The starting design is a nanobody that sets its three CDR loops against a largely helical face of a LysM domain-containing protein from Dysgonomadaceae. All structures and effects described here are computed by a structural model, and though plausible, they have not been measured.

Target sequence: MEPVTPPVPHQEIKTVVLSEGKTLRLLALDLWGNREFWVYIYLANKDKIPNPNRVPSGTTLVLPEKSAYPINAADPHSVAKAKSLGDEVLRAF

Starting nanobody: QVQLQESGGGLVQPGGSLRLSCAASGTSGPILLMGWYRQAPGKERELVASITTAGYTDYAESVEGRFTISRDNVKNTLYLQMNSLKPEDTAMYYCRDIFGSSWGQGTQVTVSS

Predicted structure:
Amino acid sequence: MEPVTPPVPHQEIKTVVLSEGKTLRLLALDLWGNREFWVYIYLANKDKIPNPNRVPSGTTLVLPEKSAYPINAADPHSVAKAKSLGDEVLRAF
Amino acid sequence: QVQLQESGGGLVQPGGSLRLSCAASGTSGPILLMGWYRQAPGKERELVASITTAGYTDYAESVEGRFTISRDNVKNTLYLQMNSLKPEDTAMYYCRDIFGSSWGQGTQVTVSS
Repeated sequence: MEPVTPPVPHQEIKTVVLSEGKTLRLLALDLWGNREFWVYIYLANKDKIPNPNRVPSGTTLVLPEKSAYPINAADPHSVAKAKSLGDEVLRAF
Repeated sequence: QVQLQESGGGLVQPGGSLRLSCAASGTSGPILLMGWYRQAPGKERELVASITTAGYTDYAESVEGRFTISRDNVKNTLYLQMNSLKPEDTAMYYCRDIFGSSWGQGTQVTVSS
């Protein structure tokens, strides 16, 4: 317990280990309901992921807080934003 | 390493306006997602607004309709136009390269009643 700042109810930093046979796109689908949100997982972990299309099973991934990147599969704006970011990232690979 | 410098904060009356700027340097290309965060005393930093290189924006509900984020990709400069300011908007405002580790030093916005 930190003496200066009171405990704040907030989303914890979460991690997941990428299972065999899973991709970032499948993980994003499972977590957030749309494959296009894979880009937020990649960008949160880019130091560990040399190529977003080839992420080994067993890689420990930090998950971004859903509210920090307005991830909402029911919102077409949210999906279009993620797709635009993903397309931009993939131009480097 | 990206370096960020905020400016434009100040003291303003409720209902007033301010325009914040953030100059980014130390990068060879555009920063994919930039944003403004704010932190009031005793509270955690919270995202206020963000914008992609392609111009997709997102806003916290508390500021939507009052604040407008924009950017100049040529100058690598981020802006926040803040209108209809309220005492609740009082905070230190920080510019961030959201997917990088870089924060600016912050600029104080004080809305006094």

Numbering is sequential along each chain and follows no antibody scheme. In CDR1, L32 rests on the target's E88. In CDR2, S50, T53 and the backbone of T57 hydrogen-bond to target K81, E88 and H77, respectively, while T52 and Y56 lie along the same helix and D58 forms a salt bridge with K81. In CDR3, I98 meets target Y69, and F99 sits against target Y40, L43 and Y69.

## Mutant 1: L32F

L32F puts an aromatic ring in place of the CDR1 leucine that touches target E88. The mutant comes out ahead in the prediction and becomes the working design. F32 keeps that contact and also reaches target L43 and V89, so it probably covers more of the nonpolar surface. Elsewhere, binder L33, Y37 and L47 gain contacts, while Y56 loses target A80.

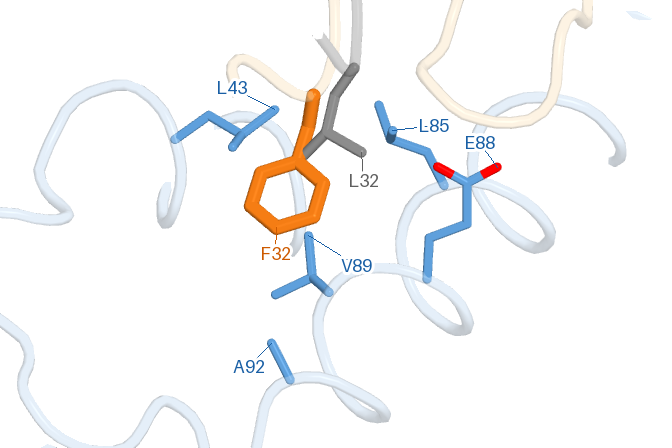
L32F beside target L43, L85, E88 and V89, with the old side chain gray, the new one orange and target residues blue. The close-ups each come from a single predicted structure, whose polar contacts are dashed; a bond that most other predictions lack is treated as absent in the text.

## Mutant 2: S50L

S50L replaces a CDR2 serine that hydrogen-bonds to target Y69 and K81. The prediction puts it far behind the working design. No reliable pose emerges. Leucine lacks the hydroxyl and may be too bulky for the space beside those two residues.

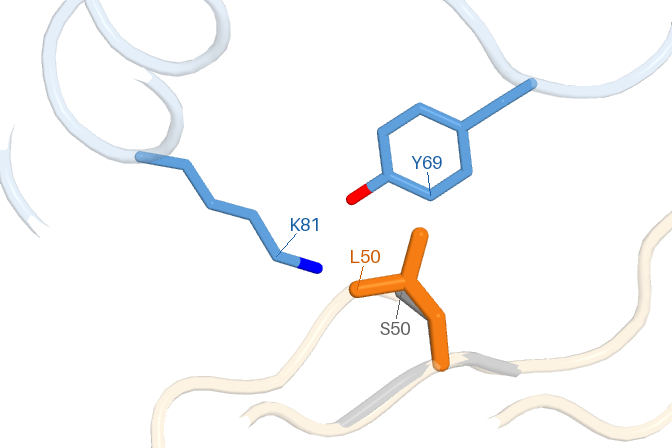
S50L laid onto the working design's pose, near target Y69 and K81.

## Mutant 3: S50D/D58Q/I98L

S50D/D58Q/I98L changes the same serine, a CDR2 aspartate that now only grazes target H77 and K81, and the CDR3 isoleucine on target Y69. This combination comes out far behind. In a shifted pose, D50 forms a salt bridge with K81 and Q58 hydrogen-bonds to the backbone of Y69, but L98 has no lasting partner. The contacts recently gained by binder L33, Y37 and L47 disappear. The new polar pairs apparently fail to make up for these losses, though no single substitution can be blamed.

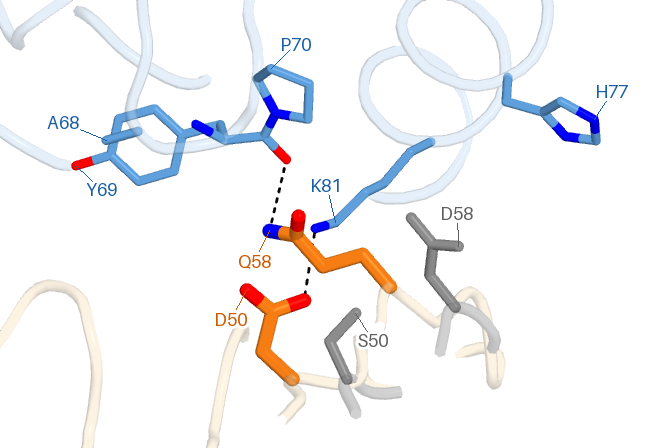
D58Q and S50D with target A68, Y69, P70, H77 and K81.

## Mutant 4: F32Y/T52S/D58T

F32Y/T52S/D58T alters the ring on target L43, E88 and V89, the CDR2 threonine on target L85, and the aspartate near target H77 and K81. The mutant falls far behind in the prediction. Its placement is uncertain. A hydroxyl added near nonpolar residues, a lost methyl group and a lost charge could each contribute.

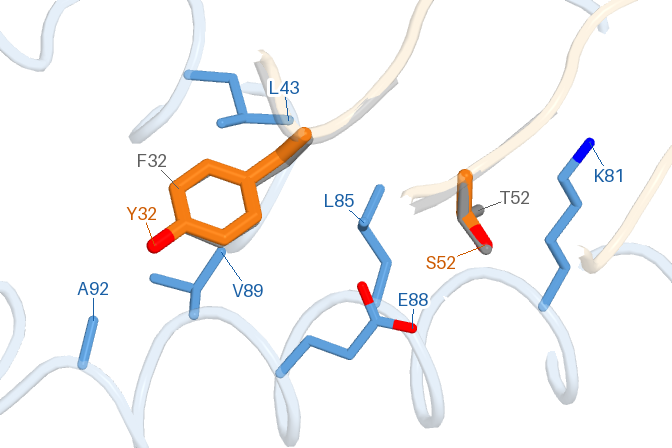
F32Y and T52S laid onto the working design's pose, near target L43, K81, L85, E88 and V89.

## Mutant 5: L33Y

In CDR1, L33Y replaces a leucine lying against target Y69 and L85. It comes out far behind the working design. The model cannot place it with confidence, perhaps because a long, rigid tyrosine does not fit where the leucine does.

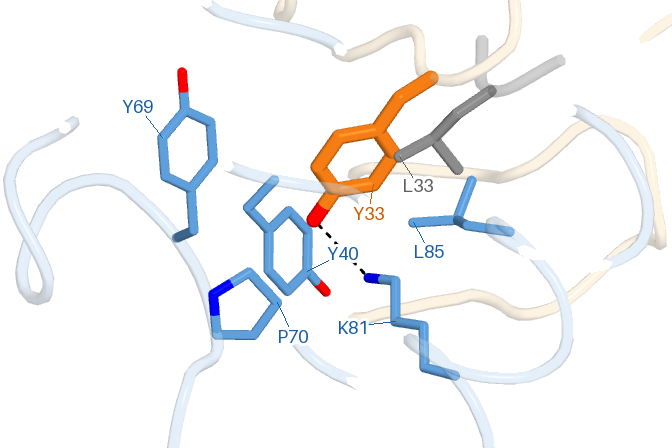
L33Y with target Y40, Y69, P70, K81 and L85.

## Mutant 6: T52R

T52R exchanges the CDR2 threonine on target L85 for arginine. The prediction leaves this mutant far behind. There is no dependable pose to inspect, but a long side chain may crowd the helix, and its positive charge would lie near target K81.

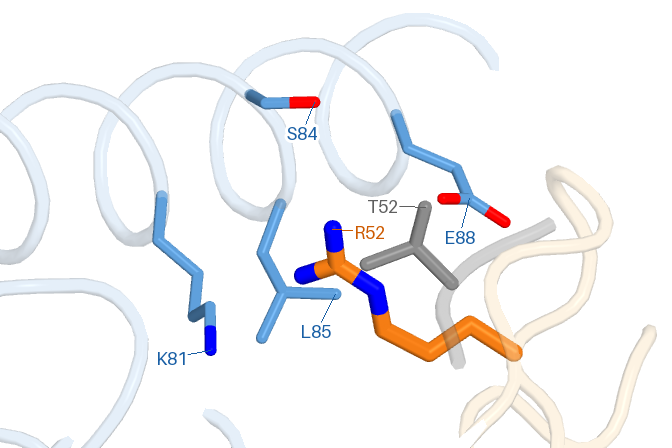
T52R with target K81, S84, L85 and E88.

## Mutant 7: S50T

S50T adds a methyl group to the serine that hydrogen-bonds to target Y69 and K81. The mutant lands far behind in the prediction. The nanobody moves: T50 now lies against target P50 and hydrogen-bonds to its backbone, while binder A54 leaves target E88. Since threonine keeps the hydroxyl, the likely difficulty is a lack of room at the original site.

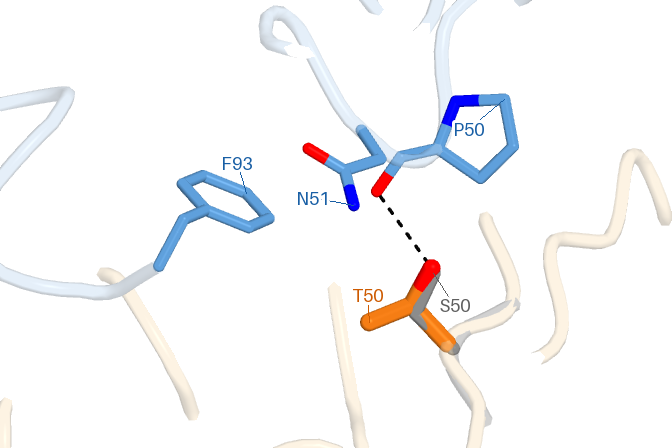
S50T with target P50, N51 and F93, the earlier binder laid onto the new pose.

## Mutant 8: F99D

F99D substitutes aspartate for the CDR3 ring nestled among target Y40, L43, A44, P64 and Y69. It comes out far behind. The model finds no convincing pose, plausibly because a short, charged side chain cannot fill this hydrophobic site and is costly to remove from water.

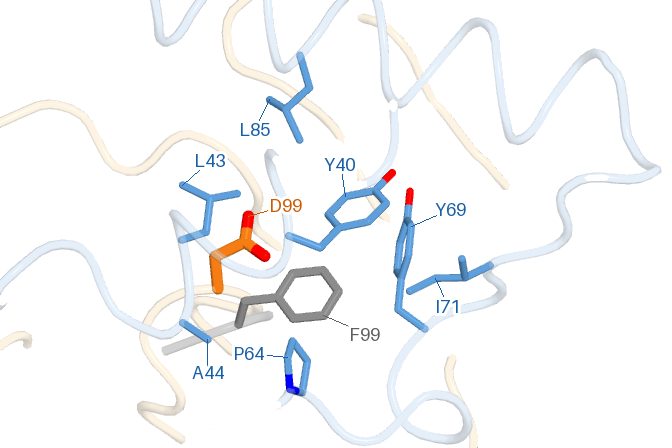
F99D laid onto the working design's pose, among target Y40, L43, A44, P64 and Y69.

## Mutant 9: L33V/Y56F/S101P

L33V/Y56F/S101P shortens the leucine on target Y69 and L85, removes the hydroxyl from the CDR2 tyrosine on target S84, and replaces a CDR3 serine that has no stable target contact. The prediction puts it ahead, and all three substitutions join L32F in the working design.

V33 keeps both partners, F56 lies along target H77, A80, K81 and S84, and P101 stays off the target. The gain comes despite lost hydrogen bonds from binder S50 to target Y69 and from the binder's A54 backbone to target E88, and a lost contact between binder L47 and target P70. Broader packing by F56 is one possible reason and a stiffer CDR3 another, but the effects cannot be separated.

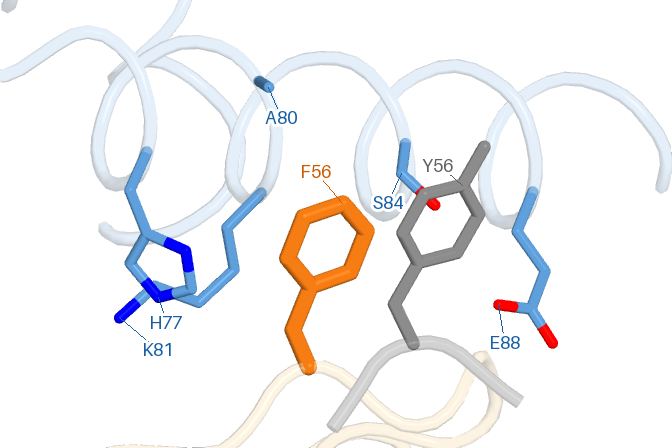
Y56F with target H77, A80, K81, S84 and E88.

## Mutant 10: I98Y

I98Y places tyrosine where the CDR3 isoleucine meets target Y69. Against the new working design, it comes out far behind. Y98 still touches Y69 and hydrogen-bonds to the backbone of target A68, but the pose changes and the binder's framework Y37 loses its own bond to A68. The larger residue seems to displace an existing interaction.

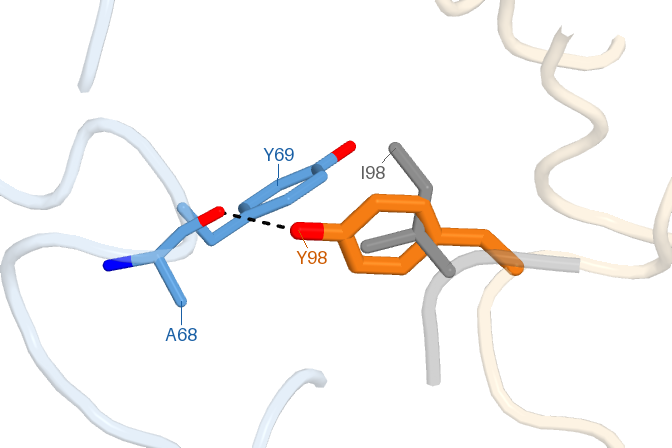
I98Y with target A68 and Y69.

## Mutant 11: S50T/T57L/R96K

S50T/T57L/R96K changes the serine now resting on target Y69, the CDR2 threonine whose backbone bonds to target H77, and a CDR3 arginine with no lasting target contact. The mutant comes out behind in the prediction. T50 loses steady contact with Y69, L57 only brushes H77, and K96 remains unengaged. A loosened CDR2 would fit the earlier result for S50T alone, although the other substitutions may also matter.

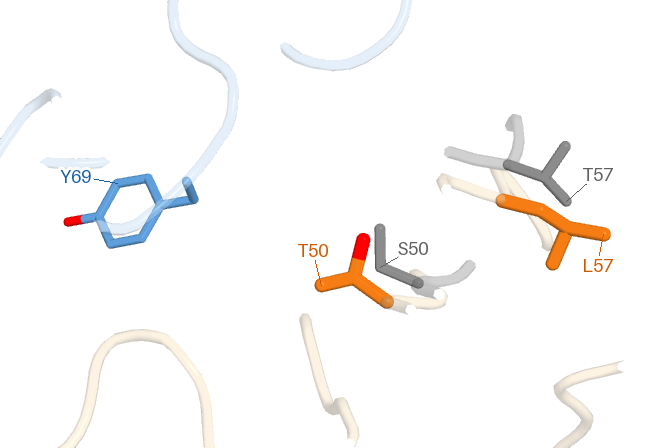
S50T and T57L with target Y69.

## Mutant 12: G29K

G29K replaces a CDR1 glycine that makes no consistent contact with the target. It comes out ahead and is carried into the working design. K29 makes no consistent contact either, so the interface contacts do not explain the gain. An effect on loop shape or overall charge is possible.

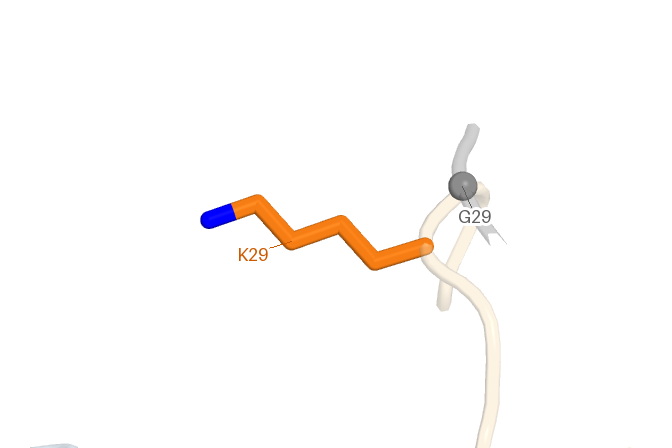
G29K, with no target residue close enough to be drawn.

## Mutant 13: S50R

S50R puts arginine in place of the serine against target Y69. In the prediction it falls far behind. No trustworthy pose results. As with the other replacements here, size is the likely problem, and repulsion from target K81 could add to it.

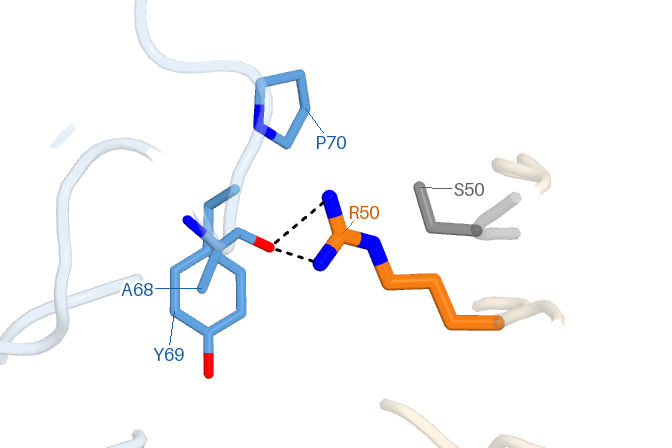
S50R with target A68, Y69 and P70.

## Mutant 14: T52L

T52L swaps the threonine, which now touches target K81 and L85, for leucine. This mutant ends up far behind the working design. L52 keeps both partners, but the rest of the loop loses contacts: F56 with target S84, D58 with target P70, and the T57 backbone bond to target H77. The larger side chain probably props CDR2 away from the helix.

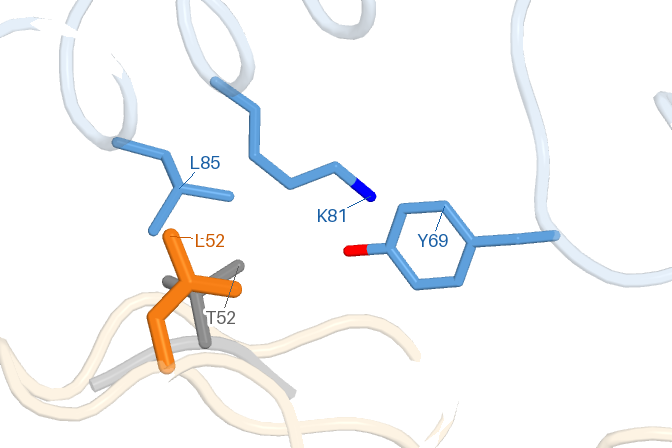
T52L with target Y69, K81 and L85.

## Mutant 15: T53R

T53R replaces the CDR2 threonine that hydrogen-bonds to target E88. The prediction has it about level with the working design, which keeps T53. R53 lies against E88 and forms a salt bridge with it. The charge pair may only offset the lost threonine bond and the cost of ordering a flexible side chain.

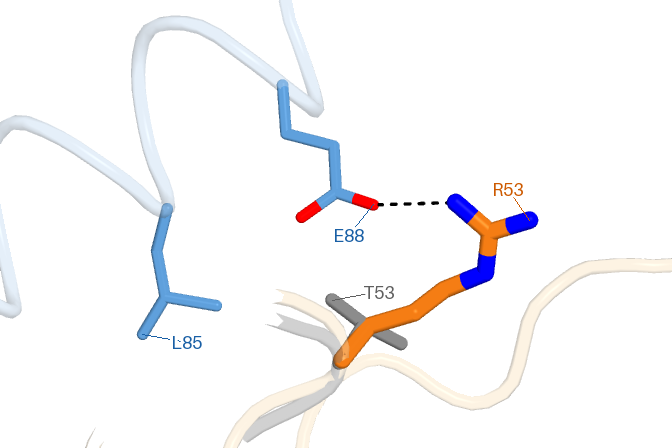
T53R with target L85 and E88.

## Mutant 16: V33T/A54V/T57M

V33T/A54V/T57M alters the valine on target Y69 and L85, a CDR2 alanine that skims target S84 and E88, and the threonine whose backbone bonds to target H77. It comes out far behind. Its pose is unresolved. Polarity at position 33 or extra bulk in CDR2 could be responsible, and neither is tested alone.

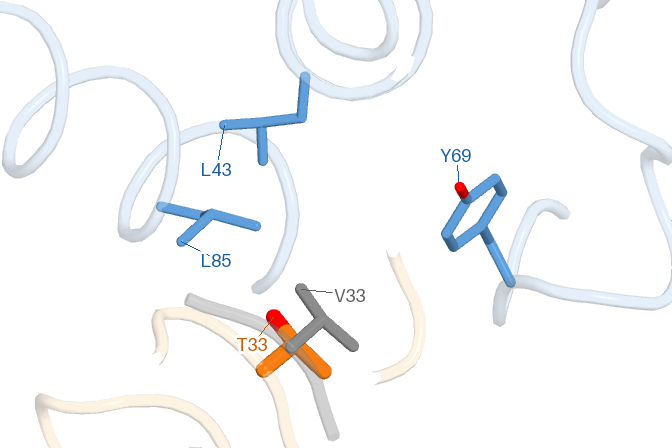
V33T with target L43, Y69 and L85.

## The final design

The best design carries G29K/L32F/L33V/Y56F/S101P and comes out far ahead of the start in the prediction.

Final sequence: QVQLQESGGGLVQPGGSLRLSCAASGTSKPIFVMGWYRQAPGKERELVASITTAGFTDYAESVEGRFTISRDNVKNTLYLQMNSLKPEDTAMYYCRDIFGPSWGQGTQVTVSS

Its interface is modelled with confidence and includes the framework as well as the loops. Binder Y37 bonds to the backbone of target A68, L47 rests on target Y69, R45 meets target P9, H10 and Q11, and M92 touches target P6.

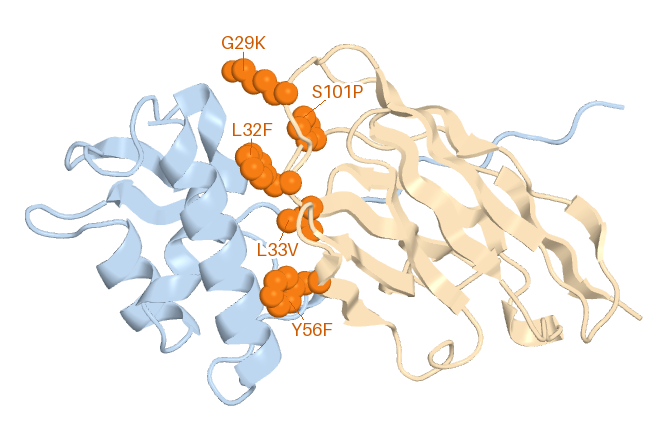
The final complex, with the target pale blue, the binder pale orange and side chains that differ from the start as orange spheres.

## What this target wants from a binder

The predictions favor nonpolar side chains over the target surface around L43, Y69 and L85. That means phenylalanine at binder positions 32 and 99, valine or leucine at 33, and isoleucine at 98. Along the target helix from H77 to E88, they favor a close-lying CDR2, with serine at 50, threonine at 52 and an aromatic ring at 56. The backbone of binder residue 57 bonds to target H77, and D58 pairs with target K81. Threonine and arginine at 53 serve about equally as partners for target E88, and lysine at 29 is favored without any steady contact.

The predictions disfavor larger residues at binder positions 50 and 52, tyrosine at 33 or 98, and aspartate at 99. A new hydrogen bond or salt bridge brings no predicted advantage here when it comes with a shifted pose and the loss of existing contacts.